The target is a flavin reductase family protein from the Terrabacteria group.

Target sequence: MEKRAIELNRLDLQPFSAFDPDGLLLVVGESVEKANVMTIGWGTFGIMWRKPVVMAMVRPTRYTWEFISEAADFTVNWLSSDKKDALQLCGTASGRDINKFAAAGLHPVQAGKVSSPILEESVLSLECRIIYKDLLRPEQFIDPLLELHYGQKDYHGLFYGEVVAATGTSAFLRKDEKDCTALHAD

Starting binder: QDFLDRLREKLGPEVFEEFLRLMREAGLDPEDVDKSIAFLRDPEKSKYPEVGARIRESFGPRY

Predicted complex (target, then binder):
Amino acid sequence: MEKRAIELNRLDLQPFSAFDPDGLLLVVGESVEKANVMTIGWGTFGIMWRKPVVMAMVRPTRYTWEFISEAADFTVNWLSSDKKDALQLCGTASGRDINKFAAAGLHPVQAGKVSSPILEESVLSLECRIIYKDLLRPEQFIDPLLELHYGQKDYHGLFYGEVVAATGTSAFLRKDEKDCTALHAD
Amino acid sequence: QDFLDRLREKLGPEVFEEFLRLMREAGLDPEDVDKSIAFLRDPEKSKYPEVGARIRESFGPRY
Repeated sequence: MEKRAIELNRLDLQPFSAFDPDGLLLVVGESVEKANVMTIGWGTFGIMWRKPVVMAMVRPTRYTWEFISEAADFTVNWLSSDKKDALQLCGTASGRDINKFAAAGLHPVQAGKVSSPILEESVLSLECRIIYKDLLRPEQFIDPLLELHYGQKDYHGLFYGEVVAATGTSAFLRKDEKDCTALHAD
Repeated sequence: QDFLDRLREKLGPEVFEEFLRLMREAGLDPEDVDKSIAFLRDPEKSKYPEVGARIRESFGPRY
């Protein structure tokens, strides 16, 4: 399936099936040669600050933290449903121990707008410039059951990335181009 | 009570009753949210193996 640049106002994402159950691949690095990959199962996307935003969640205990905590950007990458083994490997193995790209059969390639690479095998890649970050504060949990996700007190960092480029297959295009091109009609 | 109803949904009825029994044995009030959370977060204790396993299953990280 061929990939193309997708205009952000034409991007069609499935909001409650993107992260769960299979996960997406978070890639962070200075270059193709200096990057890490991790499967993320939690996150969100939408409009914030009048910008298209992806929020990625990373626990400070993960190797990826060493990359993303001071990074300027990241990419988020969708794989096709036949690559669940790659998602599982990237979610359970540490990049401290192995080269996850090689072990998962993934080929990082230079992104168009950010330093973090995108993946050749992706069916959609989002290039995201980090514009805000925070750490979950447990005193802000209104539902006390949320605390049970953090038995090791490893509360997620929250990394808000402005989407500055999207490359994907036609499956991620909105079908109505005229409505997309009539920006701010209302 | 809303907390306990929602906890029962997550643990299932058998494990939830075991949690209540263990809280009672320890002299702790399960209606006390802070103590219930503290009790449930105590990992890998031999006296909580079924409760601990369900907590890891329901709330543990997937990745």

All structures here were modelled rather than measured, so every effect on binding is a prediction.

## Trial 1: E50T/P61D

The binder's Glu50, in helix 4, had no steady target contact, and Pro61, in its C-terminal tail, only grazed target Arg59. The variant's predicted binding surpassed that of the starting design, and it became the parent. Thr50 made no contact either, but Asp61 formed a salt bridge with Arg59, and binder Tyr63 settled against target Asp22 and Gln88. The new charge pair was the likelier contributor, though neither swap was tried alone.

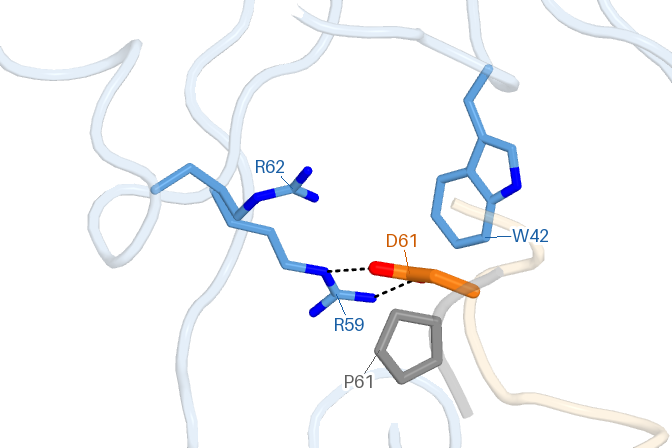
P61D near target Trp42, Arg59 and Arg62, with the old side chain gray, the new one orange and target residues blue. Only one of the repeated predictions is pictured each time, with dashes for its possible hydrogen bonds; a bond that most other predictions lack is treated as absent in the text.

## Trial 2: F3W/R41Q/Y48H

Binder Phe3, in helix 1, rested on target Pro144 and Leu145, while Tyr48 was off the interface. Arg41, in helix 3, paired with target Glu147 but also sat near the positive Lys153. The predicted effect was stronger binding, and all three swaps were carried forward. Trp3 kept the same partners and His48 had none. Gln41 hydrogen-bonded to the Glu147 backbone and lay against Leu148 and Gly151. Relieving the repulsion from Lys153 may have been worth more than the lost salt bridge.

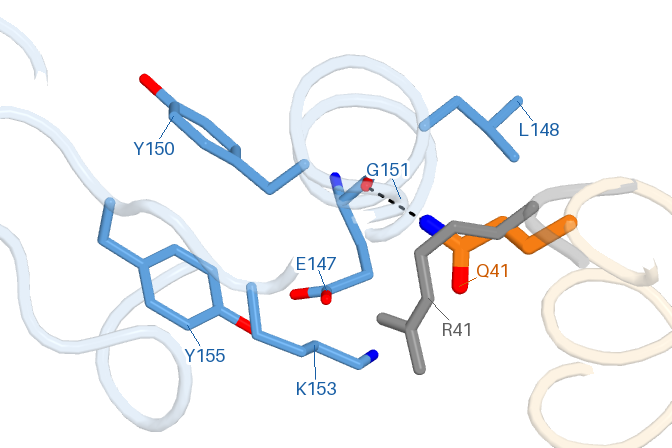
R41Q with target Glu147, Leu148, Gly151 and Lys153.

## Trial 3: V33I/F59Y/D61A

Binder Val33, in helix 3, touched target Pro144, and Asp61 paired with target Arg59. Phe59, in helix 4, lay across target Leu145, Leu148 and His149. Against the target, this variant showed a predicted loss in affinity. Ile33 still reached Pro144, but Tyr59 lost Leu145 and Ala61 could not form the salt bridge. Either loss could have explained the drop.

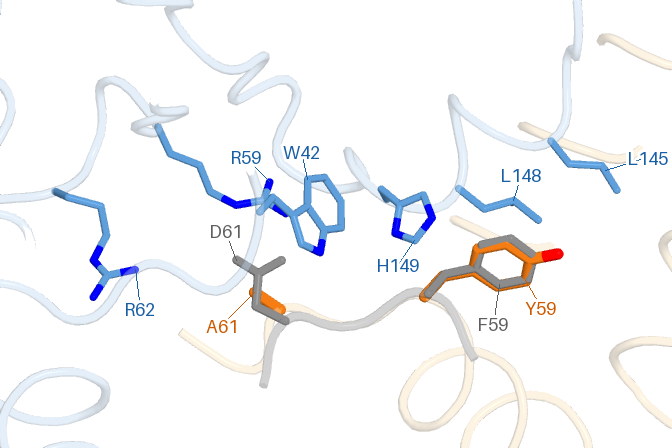
F59Y and D61A with target Arg59, Leu145, Leu148 and His149.

## Trial 4: K10R/L40M

Binder Lys10 had no steady partner, and Leu40, in helix 3, sat against target Leu148. Modelled binding resembled that of the parent, which stayed in place. Arg10 only brushed target His149, and Met40 took over the Leu148 contact, suggesting that either hydrophobic side chain could serve there.

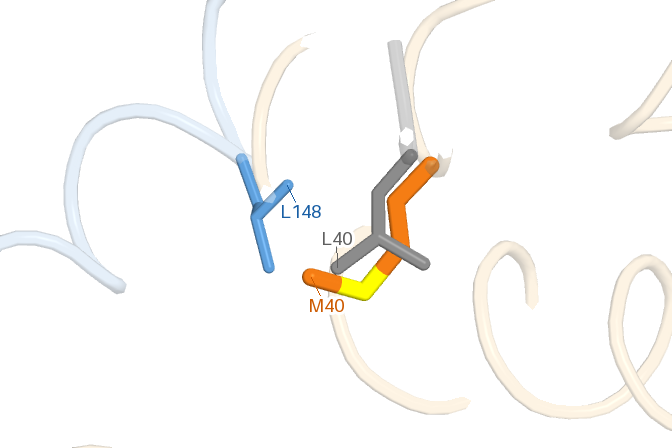
L40M beside target Leu148.

## Trial 5: Q41M/D61Y

Binder Gln41 hydrogen-bonded to the backbone of target Glu147, and Asp61 paired with target Arg59. The expected effect was much weaker binding. Met41 kept nonpolar contacts but had no polar group for that hydrogen bond. Tyr61 lay against Arg59 and hydrogen-bonded to target Asp154, while binder Tyr63 lost its hold on target Asp22. The added bulk apparently did not make up for the lost polar pairings.

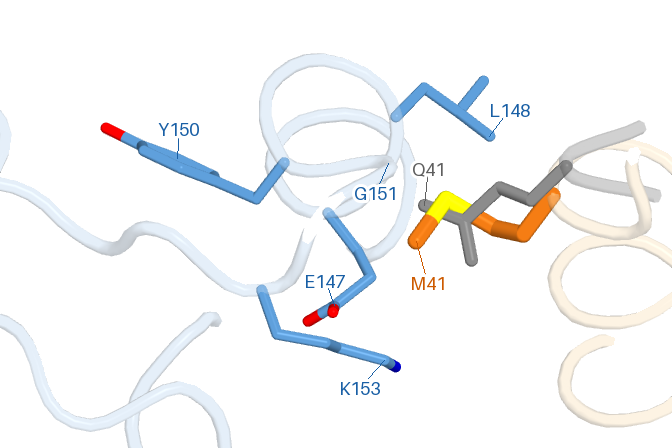
Q41M with target Glu147, Leu148 and Gly151.

## Trial 6: R6I/L7R/F59L

In the binder's helix 1, Arg6 formed a salt bridge with target Asp143 and Leu7 touched target Leu145. Phe59 covered target Leu145, Leu148 and His149. The prediction was a large loss in affinity. No reliable bound arrangement emerged, so the new contacts were unknown. Removing a charge pair, putting a charge beside Leu145 and losing the aromatic ring could each have hurt.

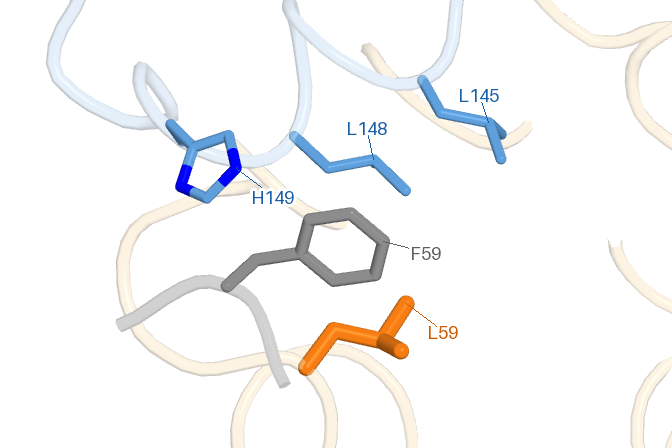
F59L overlaid on the parent's pose, with target Leu145, Leu148 and His149.

## Trial 7: W3V/F59L/D61K

Binder Trp3 and Phe59 both leaned on target Leu145, and Asp61 paired with target Arg59. Predicted binding trailed far behind the parent's, and the variant could not be placed with confidence. Two aromatic side chains had shrunk, and Lys61 would probably have been repelled by the arginine that attracted aspartate.

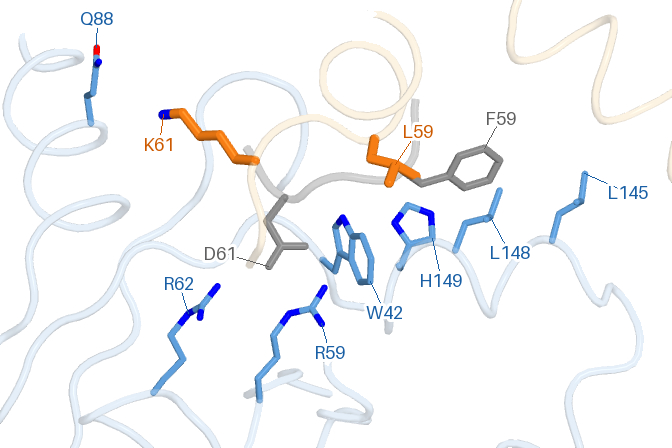
F59L and D61K with target Arg59, Leu145, Leu148 and His149.

## Trial 8: W3N/I37T/D61E

Binder Trp3 touched target Pro144 and Leu145, Ile37 in helix 3 touched target Glu147 and Leu148, and Asp61 held its salt bridge. The computed result was much weaker binding, with no trustworthy model of the complex. Glu61 kept the negative charge, so I would first suspect the smaller, polar Asn3 and Thr37 facing a greasy surface. Glutamate's extra length could not be ruled out, though.

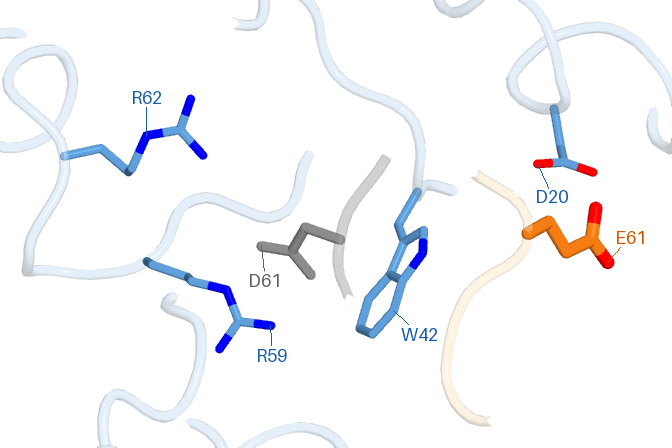
D61E overlaid on the parent's pose, with target Asp20, Trp42, Arg59 and Arg62.

## Trial 9: L7A/Q41I/F59L

Binder Leu7 and Phe59 shared target Leu145, and Gln41 bonded to the target's Glu147 backbone. This variant was computed to lose much of its affinity, and its position on the target was uncertain. Ala7 and Leu59 offered less hydrophobic surface, and isoleucine's side chain cannot hydrogen-bond. Every variant with Leu59 fared badly, but always alongside other interface swaps.

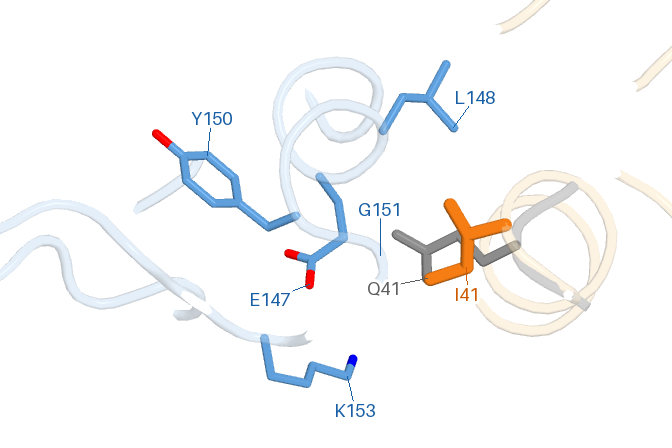
Q41I with target Glu147, Leu148 and Gly151.

## Trial 10: I55M/F59M/Y63R

Binder Ile55 just reached target Leu148, which Phe59 also covered. The terminal Tyr63 lay against target Thr39, Gln88 and Gly91 and hydrogen-bonded to the Asp22 backbone. Modelled binding fell far short of the parent's, and no dependable pose was found. Replacing two rings with flexible chains may have loosened both helix 4 and the tail from the target.

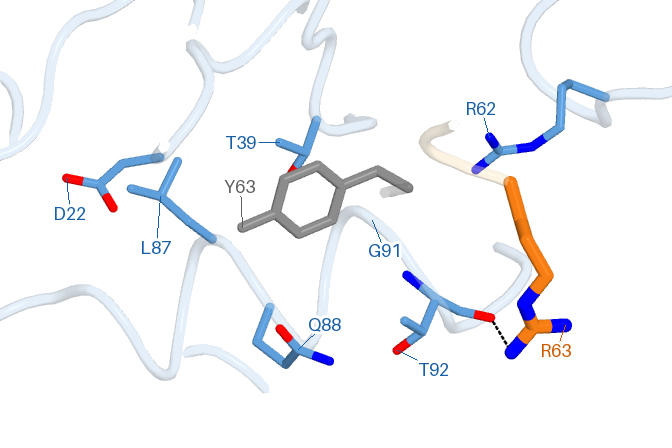
Y63R with target Asp22, Thr39, Gln88 and Gly91.

## Trial 11: R21Q/P43L/G60A

None of these binder residues had a steady target contact: Arg21 in helix 2, Pro43 in helix 3 or Gly60 at the start of the tail. The expected effect was stronger binding, and this became the new parent. The replacements made no steady contacts either. Binder Tyr63 gained a hydrogen bond to the target's Pro21 backbone, while Trp3 slipped off Leu145. Those shifts did not really explain the gain, and a steadier binder fold is only a guess.

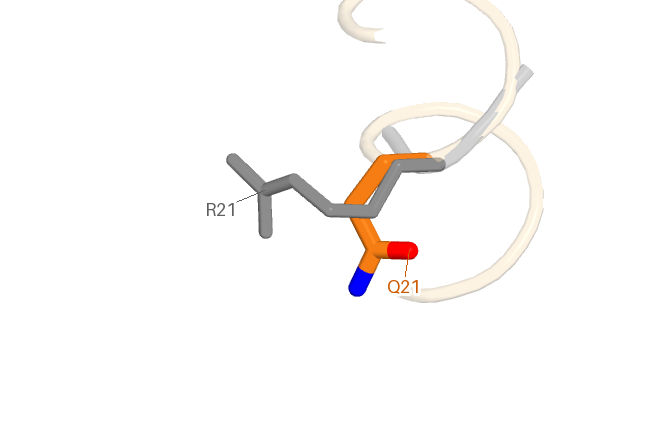
R21Q, with no target residue close enough to draw.

## Trial 12: R6Y/F59I/R62V

Binder Arg6 and Arg62 formed salt bridges with target Asp143 and Asp20, respectively, and Phe59 spanned target Leu145, Leu148 and His149. The variant showed a large predicted loss in affinity. Tyr6 still hydrogen-bonded to Asp143, but both charge pairs were gone, and Val62 only skimmed target Pro21. Ile59 lost Leu145 and the backbone hydrogen bond to His149. Several anchors seemed to have weakened together.

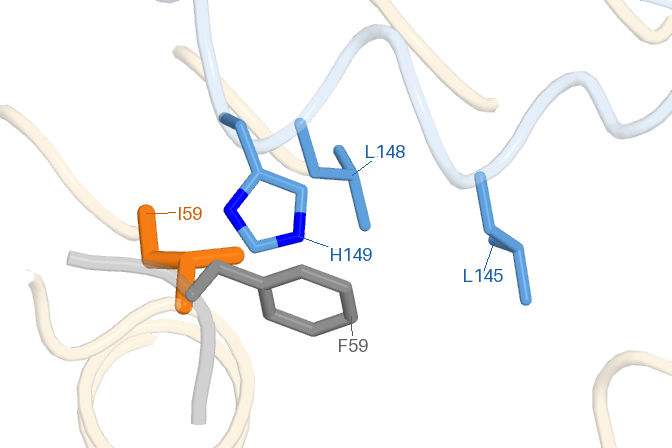
F59I with target Leu145, Leu148 and His149.

## Trial 13: L7I/I37F/R62Q

Binder Leu7 touched target Leu145, Ile37 touched Leu145, Glu147 and Leu148, and binder Arg62 paired with target Asp20. Predicted binding was far below the parent's. Ile7 lost its contact, and Gln62 kept only a neutral hydrogen bond to Asp20. Phe37 reached Pro144 instead of Leu145, while binder Val33 and Leu40 lost their packing and Gln41 its hydrogen bond. The larger ring may have propped helix 3 away from the target.

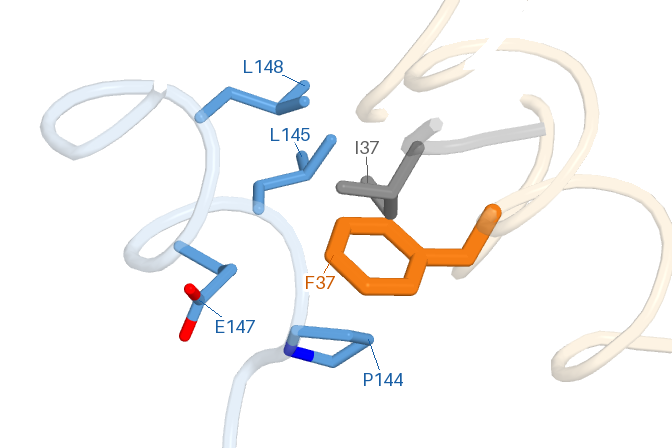
I37F with target Pro144, Leu145, Glu147 and Leu148.

## Trial 14: V33P/K45A/A60G

Binder Val33 sat on target Pro144, Lys45 grazed target Gln152, and Ala60 had no steady partner. Binding was expected to be neither stronger nor weaker, so the parent was kept. Pro33 preserved the Pro144 contact, Ala45 and Gly60 made none, and binder Tyr63 moved its hydrogen bond from target Asp22 to Gly23. Restoring glycine without an evident cost hinted that Ala60 was not essential to the earlier gain.

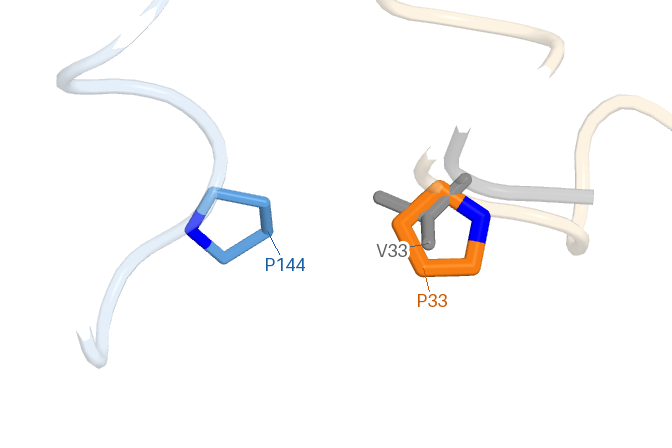
V33P beside target Pro144.

## Trial 15: R6M/L7I

Binder Arg6 paired with target Asp143, and Leu7 rested on target Leu145. The computed result was a loss in affinity. Met6 lay against Pro144 and Leu145, while Ile7 made only glancing contact with Leu145 and Leu148. Methionine's packing apparently could not offset the missing salt bridge together with isoleucine's looser fit.

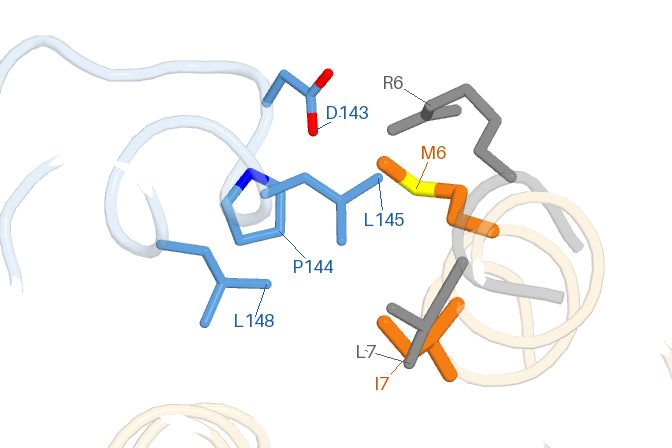
R6M and L7I with target Asp143, Pro144, Leu145 and Leu148.

## Trial 16: R6K/I37R/R62Q

The binder's Arg6 and Arg62 paired with target Asp143 and Asp20, and Ile37 sat among target Leu145, Glu147 and Leu148. Modelled binding trailed the parent's by a wide margin. Arg37 gained a salt bridge with Glu147 but gave up Leu145. Lys6, though still positive, lay against Leu145 instead of pairing with Asp143, and Gln62 hardly reached Asp20. The new charge pair seemed a poor trade for the original ones.

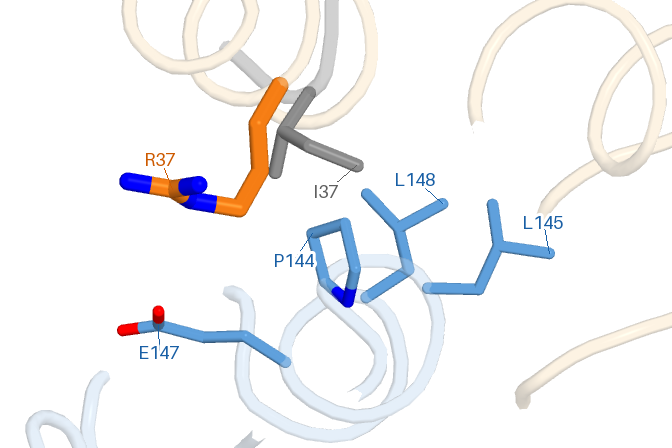
I37R with target Pro144, Leu145, Glu147 and Leu148.

## Trial 17: Q41A/S58G/F59G

Binder Gln41 bonded to the target's Glu147 backbone, Ser58 brushed target His149, and Phe59 covered His149 and the nearby leucines. The predicted effect was much weaker binding, and no convincing complex was obtained. The swaps removed a hydrogen-bonding side chain and a central ring, and consecutive glycines may also have frayed the end of helix 4.

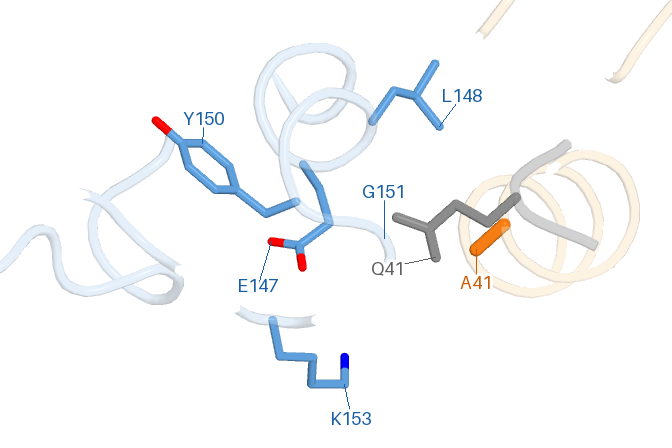
Q41A with target Glu147, Leu148 and Gly151.

## Trial 18: E17A/L40M/R62P

Binder Glu17 was off the interface, Leu40 touched target Leu148, and binder Arg62 engaged target Asp20 and Pro21. The variant showed a predicted loss in affinity. Ala17 made no contact, Met40 kept Leu148, and Pro62 only skimmed target Gly41 and Trp42. Since L40M had looked harmless in trial 4, the lost Asp20 salt bridge was the likeliest cause.

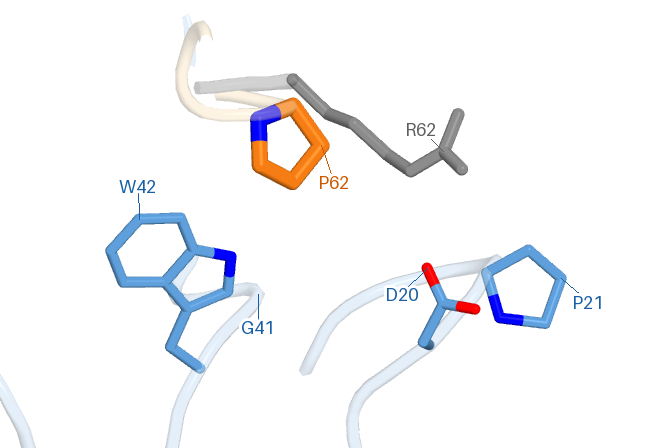
R62P with target Asp20, Pro21, Gly41 and Trp42.

## The resulting design

The best design came from trial 11 and carried F3W/R21Q/R41Q/P43L/Y48H/E50T/G60A/P61D. Its predicted binding was far better than the starting design's, and its interface was modelled with confidence.

Final binder: QDWLDRLREKLGPEVFEEFLQLMREAGLDPEDVDKSIAFLQDLEKSKHPTVGARIRESFADRY

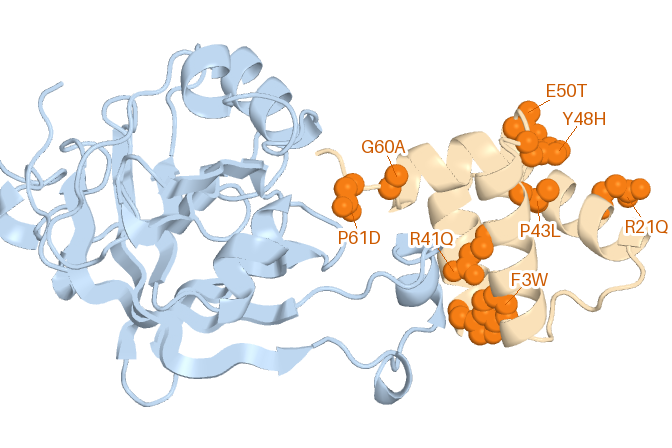
The final complex, with the target pale blue, the binder pale orange and side chains that differ from the start as orange spheres.

## What the predictions favor

The predictions favor hydrophobic cover over target Pro144, Leu145, Leu148 and His149, supplied by binder Trp3, Leu7, Val33, Ile37, Leu40 and Phe59. Every variant that replaced Phe59, Leu7 or Ile37 fared worse, although swaps always came in groups, so individual blame is uncertain. Position 33 appeared to accept proline, and position 40 methionine.

Around that patch, they favor binder Arg6 against target Asp143, and a neutral hydrogen-bonding Gln41 by the target's Glu147 backbone, where Lys153 is close. In the binder's tail, they favor Asp61 against target Arg59, Arg62 against target Asp20, and an aromatic Tyr63 lying on target Thr39, Gln88 and Gly91 while bonding to the Pro21 and Asp22 backbone.

They argue against shrinking the aromatic anchors, putting polar or charged side chains at binder positions 7 and 37, and giving up the salt bridges for extra packing. Even like-for-like swaps such as R6K, L7I and D61E appeared only in variants predicted to bind more weakly.